# Fitting an antibody to a cupin domain

A lysine sits in a surface loop of this target, with a proline beside it and a glutamate on the next strand, putting opposite charges just a few residues apart. The target is a cupin type-2 domain-containing protein from the unclassified Microgenomates group, and the binder is an antibody Fv.

Target sequence: MKLIHSKTIPFQTVNHVGSTVQKKVLIDKGIIPSLEKFSLATFKPGESAPSHVHTSMYEVYFVDQGLITFTVSSKKIELQKGDCLIIEPNEEHAAINTTQSPTHLIYLGIANG

Starting heavy and light chains: VH: QVQLVQSGAEVKKPGSSVKVSCKASGGSIRNLVISWVRQAPGQGLEWMGWIWALFDATNYAQKFQGRVIITADESSNTAYMELNSLKSEDTAVYYCAKQPIKYPGAKSDDDDWQKAIWGQGTMVTVSS VL: DIVLTQTPLSLPVSLGDQASISCRSSQSLVDSDGINMLHWYLQKPGQSPKLLIYKASKRASGVPDRFSGSGSGTDFTLKISRVEAEDLGVYFCSQTLRVFILTFGAGTKLELK

This is the structural model for those sequences.
């Protein structure tokens, strides 16, 4: 059994193609087989994650609070609290909070084999 | 470096429409937030709305809601602003401008602020 | 809803003078990170506006160090330590606190006596 207290976890740099962002990483690579990352992220009003793609990883986004707009393989998808989005390997994606309130996301990265 | 080049001056009659173009070079319009701002002769700057083509997202200032349509064509790398039901009060220079983008949790967006770019402006004259 | 009030509306100067331009906001322009979202532009005759100062005090690329910005909350000042001929034109303050909503001051014309 392992207990992780979110309050004690620092923000950690996560690299994306052409940019650097910070997330609260609760579970990092090497702890659970195939789990690359389990983290919390906040999109303040007007913040966006740049367009990028992963060739060997699934990504799961769960909206804990607020609204967010994704594009996945050029398809616009709007998410609200309680929605869960699976992004498959080789799907180019980006996200933006166009609202005036913060959005809280839970993120998982899962290796493809 | 991004550059924005706008279409030429236009003379229009009241009740007609105008469509101003804003062509990007040095970067894809898809990845830019383009705002439209106008300036009547001897007056200040007035924001009209913005588009972000990547997300098919637009927003319009309340004053222009229902009269303005902002679009983008990724194949020609061009944004457009169309203003309908023109009045003499719509006589102005119309600008397109790139807005800064901020990433969640990023330490700084200063690089994107340093790339603030405006088009050269398009004079639209509405007269009978 | 945010109103920016610039003073003075016209500022006659001689070359080499100091110049000071004020911008007052109807609401605080401090964002959730403590950043003042107030910016300054110069518009020379027949030209589009050009960014001078962003986030109250940061100089844009290529802007001479004779330009400085200060202030916080609702009260902001642009100063020019020694006015040069190329500095003549209209100065606008602008806010970006409200995501994707822009507001501009009425402008201050810097002109020769």
């Amino acid at each position: 059994m392992k207990l992780i207290h979110s309050k004690t976890i620092p923000f950690q740099t996560v690299n994306h193609v052409g940019s650097t962002v910070q997330k609260k990483v609760l579970i990092d690579k090497g702890i659970i087989p195939s789990l690359e990352k389990f983290s919390l992220a906040t999109f303040k009003p007007g913040e966006s994650a740049p367009s990028h793609v992963h060739t060997s990883m699934y990504e799961v986004y769960f909206v804990d609070q607020g609204l967010i707009t994704f594009t996945v393989s050029s398809k616009k998808i709007e998410l609200q609290k309680g929605d869960c989005l699976i992004i498959e390997p080789n799907e180019e994606h980006a996200a933006i909070n166009t609202t005036q309130s913060p959005t809280h996301l839970i993120y998982l990265g899962i290796a493809n084999g | 470096q991004v550059q924005l080049v706008q279409s030429g001056a236009e003379v229009k009659k009241p009740g007609s429409s105008v469509k101003v173009s804003c062509k990007a070079s040095g970067g894809s319009i898809r990845n830019l937030v383009i705002s439209w701002v106008r300036q009547a002769p001897g007056q200040g700057l007035e924001w009209m709305g913005w588009i972000w083509a990547l997300f098919d997202a637009t927003n319009y200032a309340q004053k222009f809601q229902g009269r303005v349509i902002i679009t983008a064509d990724e194949s020609s790398n061009t944004a457009y602003m169309e203003l309908n039901s023109l009045k003499s009060e719509d006589t102005a220079v119309y600008y397109c401008a790139k807005q800064p983008i901020k990433y969640p949790g990023a330490k700084s967006d200063d690089d994107d602020w340093q790339k603030a770019i405006w088009g050269q402006g398009t004079m639209v004259t509405v007269s009978s | 809803d945010i109103v920016l009030t610039q003073t003075p509306l016209s500022l006659p100067v001689s070359l080499g003078d100091q110049a000071s331009i004020s911008c007052r906001s109807s609401q605080s322009l401090v964002d959730s990170d403590g950043i003042n979202m107030l910016h300054w532009y110069l518009q020379k005759p027949g030209q589009s506006p050009k960014l001078l100062i962003y986030k109250a005090s940061k100089r844009a690329s290529g802007v001479p160090d004779r330009f400085s910005g200060s202030g916080s909350g609702t009260d902001f000042t642009l100063k020019i330590s020694r006015v040069e001929a190329e500095d003549l034109g209209v100065y606008f303050c602008s806010q970006t606190l409200r995501v994707f909503i822009l507001t501009f001051g009425a402008g201050t014309k810097l002109e020769l006596k």

All structures were computed, and every outcome came from comparing predicted interfaces, with nothing measured. Residues are numbered sequentially along each chain. The starting design had no reliable pose on the target, and each candidate was built on the best design so far and compared with it.

## Light Leu102Met

Light Leu102Met, in CDR-L3, was disfavored by the calculation. The antibody lacked a dependable pose with either the branched leucine or the more flexible methionine, so no contact explained the result.

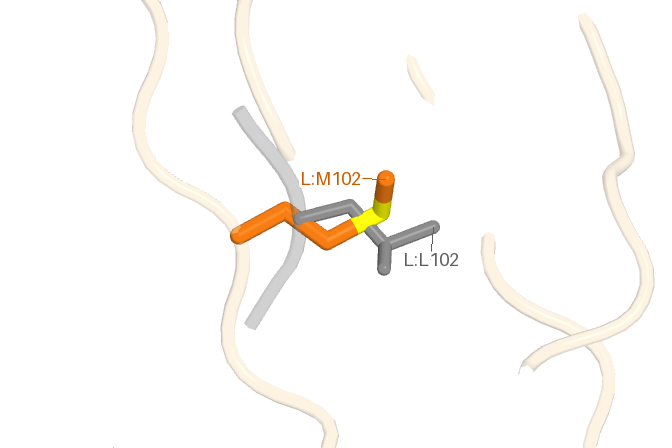
Light Leu102Met has no target residue near enough to draw; close-ups show old side chains in gray, new ones in orange and target residues in blue. Only one of the repeated predictions is pictured each time, with dashes for its possible hydrogen bonds; the description keeps to bonds found in a majority of the models.

## Heavy Leu54Ile, Phe55Met and Asp56Asn

The CDR-H2 swaps heavy Leu54Ile, Phe55Met and Asp56Asn together underperformed in silico. They removed an aromatic ring and a negative charge, but the pose remained uncertain and offered no explanation.

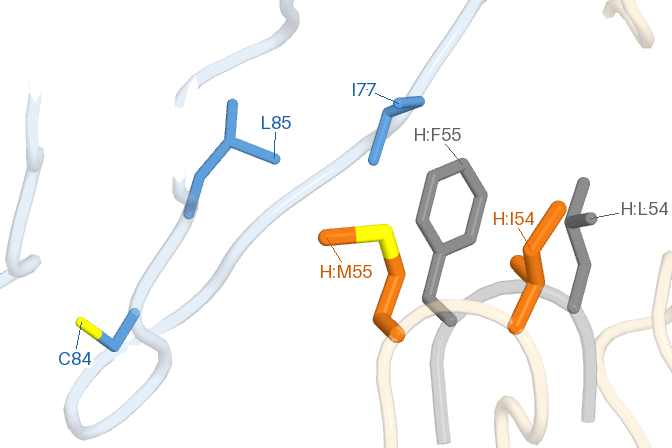
Heavy Phe55Met and Leu54Ile near target Ile77, Cys84 and Leu85, with the old binder laid onto the new pose.

## Heavy Pro104His and Lys107Pro, light Arg98Gln

Heavy Pro104His and Lys107Pro in CDR-H3, with light Arg98Gln in CDR-L3, were predicted to bind far better. A defined pose emerged. Heavy His104 packed against target Phe43 and Glu47, hydrogen-bonded to Glu47 and the backbone of Thr42, and made a backbone-to-backbone hydrogen bond with Ser48. Heavy Pro107 had no consistent contact, and light Gln98 only grazed target Gln100.

Proline lacks the backbone NH that other residues can donate, so replacing it at heavy 104 may have helped the loop pair with the target's strand. No swap was isolated, however. All three were carried forward.

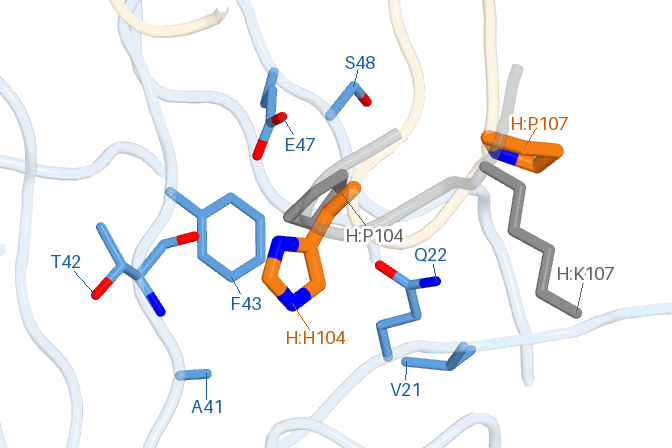
Heavy Pro104His and Lys107Pro with target Val21, Gln22, Ala41, Thr42, Phe43, Glu47 and Ser48.

## Heavy Gly105Val, light Ser32Gln

Heavy Gly105Val with light Ser32Gln was inferior by the score. In CDR-H3, the glycine had brushed target Thr20, Val21 and Gln22, whereas valine packed against Thr20, Val21 and Pro50. In CDR-L1, glutamine extended serine's faint contact with target Lys44 to Pro45 and Pro102. The added contact did not pay, perhaps because the heavy loop needed glycine's flexibility.

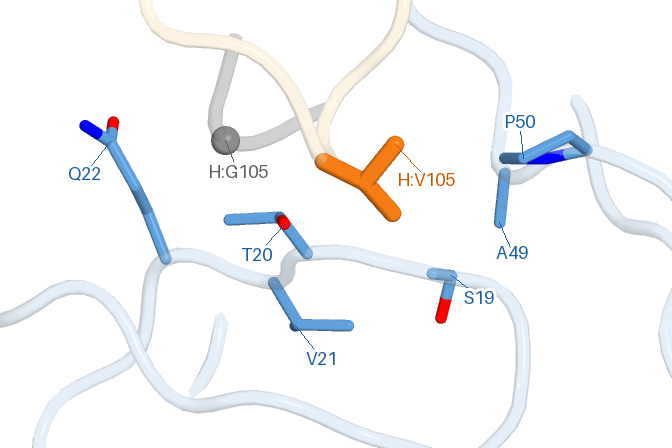
Heavy Gly105Val beside target Thr20, Val21, Gln22 and Pro50.

## Heavy Lys102Ser, light Gln98Asn

The calculation strongly disfavored heavy Lys102Ser with light Gln98Asn, and the defined pose vanished. Heavy Lys102, in CDR-H3, had sat near the like charge of target Lys44, but it also lay against Glu47 and shared a backbone hydrogen bond with Ser48. Losing its long, positive side chain beside the glutamate may have outweighed any relief from repulsion. Shortening light Gln98, a marginal contact, could also have contributed.

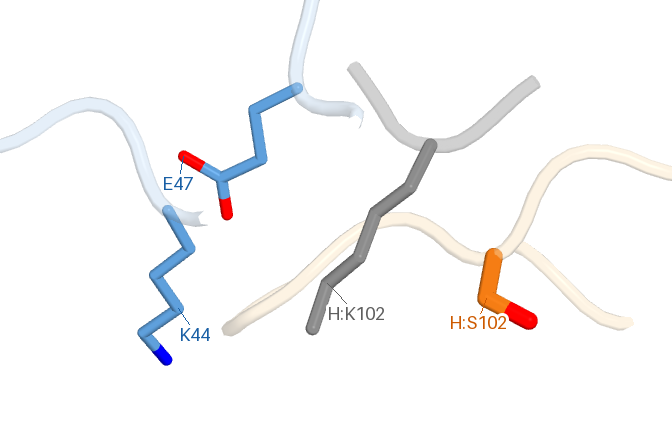
Heavy Lys102Ser with target Lys44 and Glu47, the variant laid onto the earlier pose.

## Heavy Lys102Tyr and Ala106Val, light Val99Arg

Heavy Lys102Tyr and Ala106Val, combined with light Val99Arg, were expected to reduce affinity sharply. Again no reliable pose remained. Light Val99, in CDR-L3, had nestled against target Pro45, Gly46, Thr98 and Gln100, with a backbone hydrogen bond to Gln100, and a long, charged arginine plausibly fitted poorly there. Heavy Ala106 had only skimmed target Thr20, while the loss of heavy Lys102 was another possible cause.

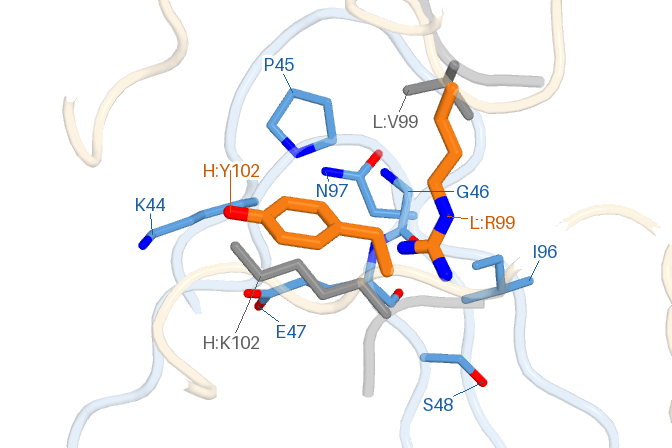
Light Val99Arg and heavy Lys102Tyr around target Lys44 to Ser48, Ile96 and Asn97, the variant laid onto the earlier pose.

## Heavy Phe55Met

On its own, heavy Phe55Met was predicted to bind far worse. The CDR-H2 phenylalanine had covered two target strands, Thr69 to Thr71 and Ala94 to Ile96, and with methionine the pose became uncertain. Both residues are hydrophobic, so the patch probably needed the ring's broad, rigid face.

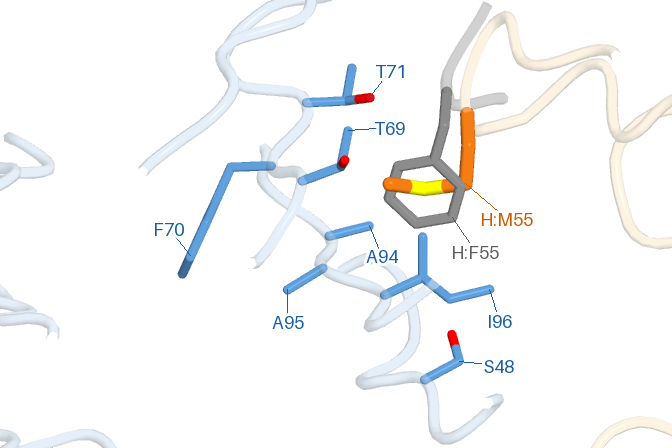
Heavy Phe55Met with target Ser48, Thr69 to Thr71 and Ala94 to Ile96.

## Heavy Lys102Met, light Val99Tyr

Heavy Lys102Met plus light Val99Tyr underperformed by a wide margin in silico, leaving no dependable pose. Methionine kept much of lysine's length without its charge near target Glu47, while tyrosine brought a large ring to valine's place by target Pro45 and Gly46. Either could have been responsible.

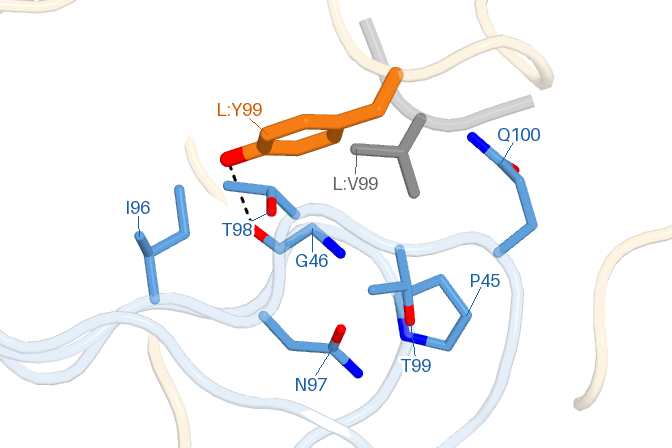
Light Val99Tyr with target Pro45, Gly46 and Ile96 to Gln100.

## Heavy Tyr103Ser, light Asp33Gly and Leu97Trp

The trio of heavy Tyr103Ser, light Asp33Gly and light Leu97Trp was disfavored by the calculation. The CDR-H3 tyrosine had rested on target Ser48 and Pro50, but serine hardly reached Ser48. Glycine in CDR-L1 gave up aspartate's salt bridge to target Lys44. In CDR-L3, tryptophan touched target Gln100 as lightly as leucine had. The lost packing and charge pairing were the likely costs.

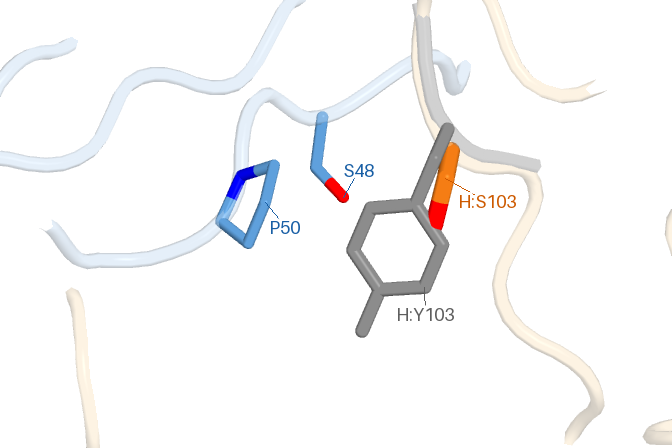
Heavy Tyr103Ser beside target Ser48 and Pro50.

## Heavy Ile101Tyr and Gly105Thr

Two CDR-H3 swaps, heavy Ile101Tyr and Gly105Thr, proved far inferior by the score. Isoleucine had grazed target Ser48, and tyrosine added only a faint touch on Gly46. At heavy 105, light contact shifted from target Thr20 through Gln22 to Val17 through Thr20. Heavy Phe55 also lost its packing on target Thr69, as did heavy Tyr103 on Ser48, suggesting that the extra bulk disturbed the wider fit.

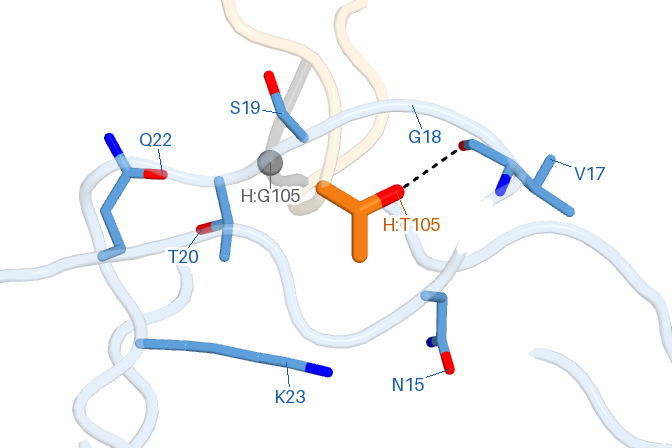
Heavy Gly105Thr near target Val17 to Thr20 and Gln22.

## Light Ile101Asn

Light Ile101Asn was expected to reduce affinity. The CDR-L3 isoleucine had just reached target Gln100, and the polar asparagine made no lasting contact. So faint a contact explained little, though isoleucine may also have supported the loop's shape.

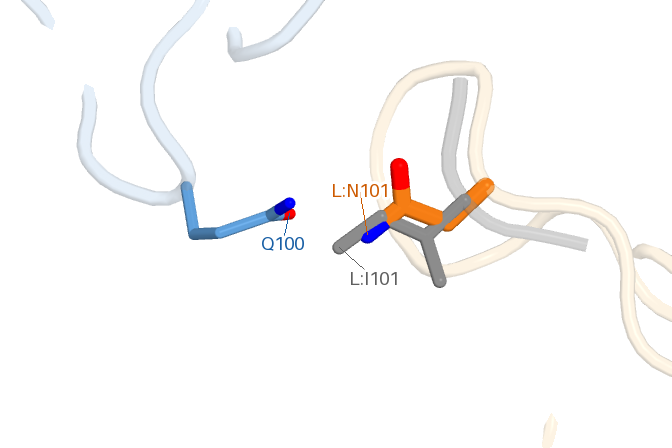
Light Ile101Asn with target Gln100.

## Heavy Ala57Leu

Heavy Ala57Leu outperformed the best design so far in silico. In CDR-H2, alanine had skimmed target Lys76, while the longer leucine packed against Thr69, a contact that heavy Phe55 gave up. Light Asp33 also gained packing against target Lys44. Leucine seemed to cover the edge of the phenylalanine's patch, and it was kept.

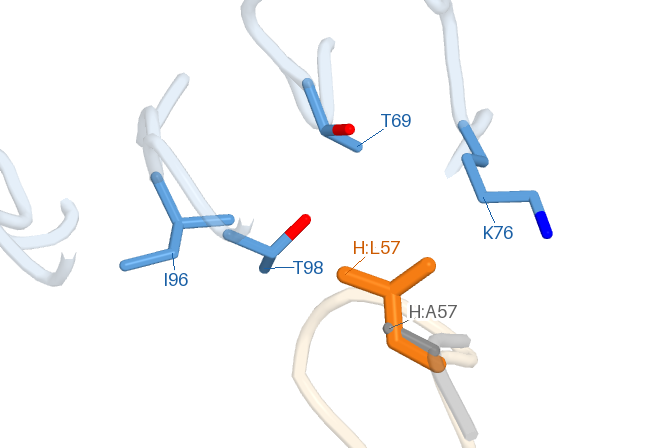
Heavy Ala57Leu with target Thr69, Lys76, Ile96 and Thr98.

## Heavy His104Phe, light Gln98Leu

Heavy His104Phe with light Gln98Leu came out about level by the score. Phenylalanine lost histidine's hydrogen bonds to target Thr42 and Glu47, but packed along Ala41 to Phe43 and kept the backbone bond to Ser48. Light Leu98 pressed more closely on target Gln100, while light Phe100 lost its packing on target Ile96. New packing may have offset these losses. Neither swap was kept.

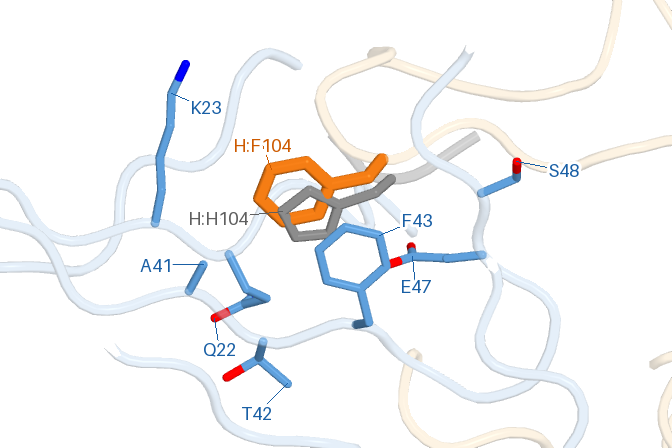
Heavy His104Phe with target Ala41 to Phe43, Glu47 and Ser48.

## Light Phe100Trp

Light Phe100Trp was predicted to bind worse. Either ring at this CDR-L3 position lay against target Ile96. With tryptophan, however, light Val99 lost its packing on target Thr98, and heavy Ala106 lost a backbone hydrogen bond with target Thr20. The larger ring may have nudged its neighbors out of place.

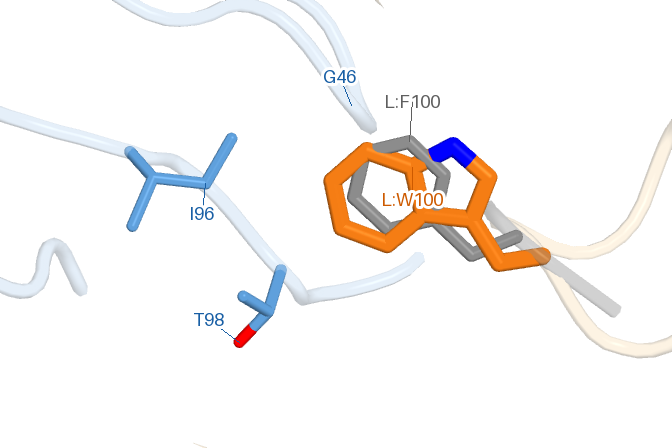
Light Phe100Trp with target Gly46, Ile96 and Thr98.

## Heavy Asn31Asp, light Leu102Met

Heavy Asn31Asp in CDR-H1, paired with light Leu102Met, was favored by the calculation. Neither position touched the target consistently, before or after. Heavy Ala106 even lost its backbone bond with target Thr20, and light Val99 its contacts with target Gln100, so contacts did not explain the gain. Both swaps were kept, although the methionine alone had been disfavored in the starting design.

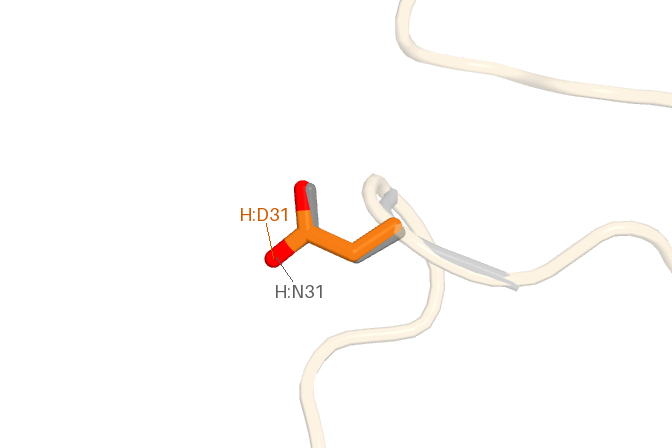
Heavy Asn31Asp, with no target residue near enough to draw.

## The resulting design

That last candidate was the best overall, carrying heavy Asn31Asp, Ala57Leu, Pro104His and Lys107Pro with light Arg98Gln and Leu102Met. It was predicted to bind far better than the start, with moderate confidence in its interface.

Final heavy and light chains: VH: QVQLVQSGAEVKKPGSSVKVSCKASGGSIRDLVISWVRQAPGQGLEWMGWIWALFDLTNYAQKFQGRVIITADESSNTAYMELNSLKSEDTAVYYCAKQPIKYHGAPSDDDDWQKAIWGQGTMVTVSS VL: DIVLTQTPLSLPVSLGDQASISCRSSQSLVDSDGINMLHWYLQKPGQSPKLLIYKASKRASGVPDRFSGSGSGTDFTLKISRVEAEDLGVYFCSQTLQVFIMTFGAGTKLELK

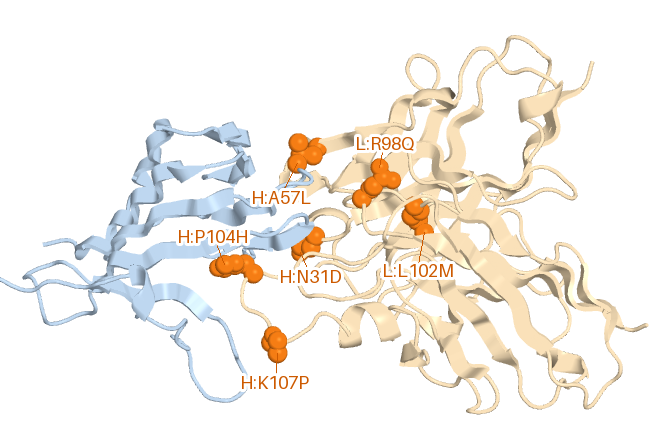
The final complex, with the target in pale blue, the binder in pale orange and side chains that differ from the start as orange spheres.

## What this target wants

The predictions favored a broad aromatic ring at heavy 55, over target Phe70, Thr71 and Ala94 to Ile96, with heavy Trp52 and Leu54 packing alongside. Leucine beat alanine at heavy 57, although its contact with target Thr69 was not evident in the final model.

In CDR-H3, they favored backbone pairing with target Ser48 through heavy Lys102 and His104, with heavy Tyr103 against target Pro50 and heavy Pro107 against target Thr20. A ring seemed to suit heavy 104, where phenylalanine was tolerated alongside another swap. On the light chain, the preferred arrangement had an acidic Asp33 facing target Lys44, a compact Val99 by target Pro45 and Gly46, and Phe100 on target Ile96.

The clearest swaps to avoid, each disfavored alone, were methionine at heavy 55, tryptophan at light 100 and asparagine at light 101. The predictions also argued against replacing heavy Lys102 or enlarging heavy Gly105 or light Val99, though those changes were only ever tested in combination.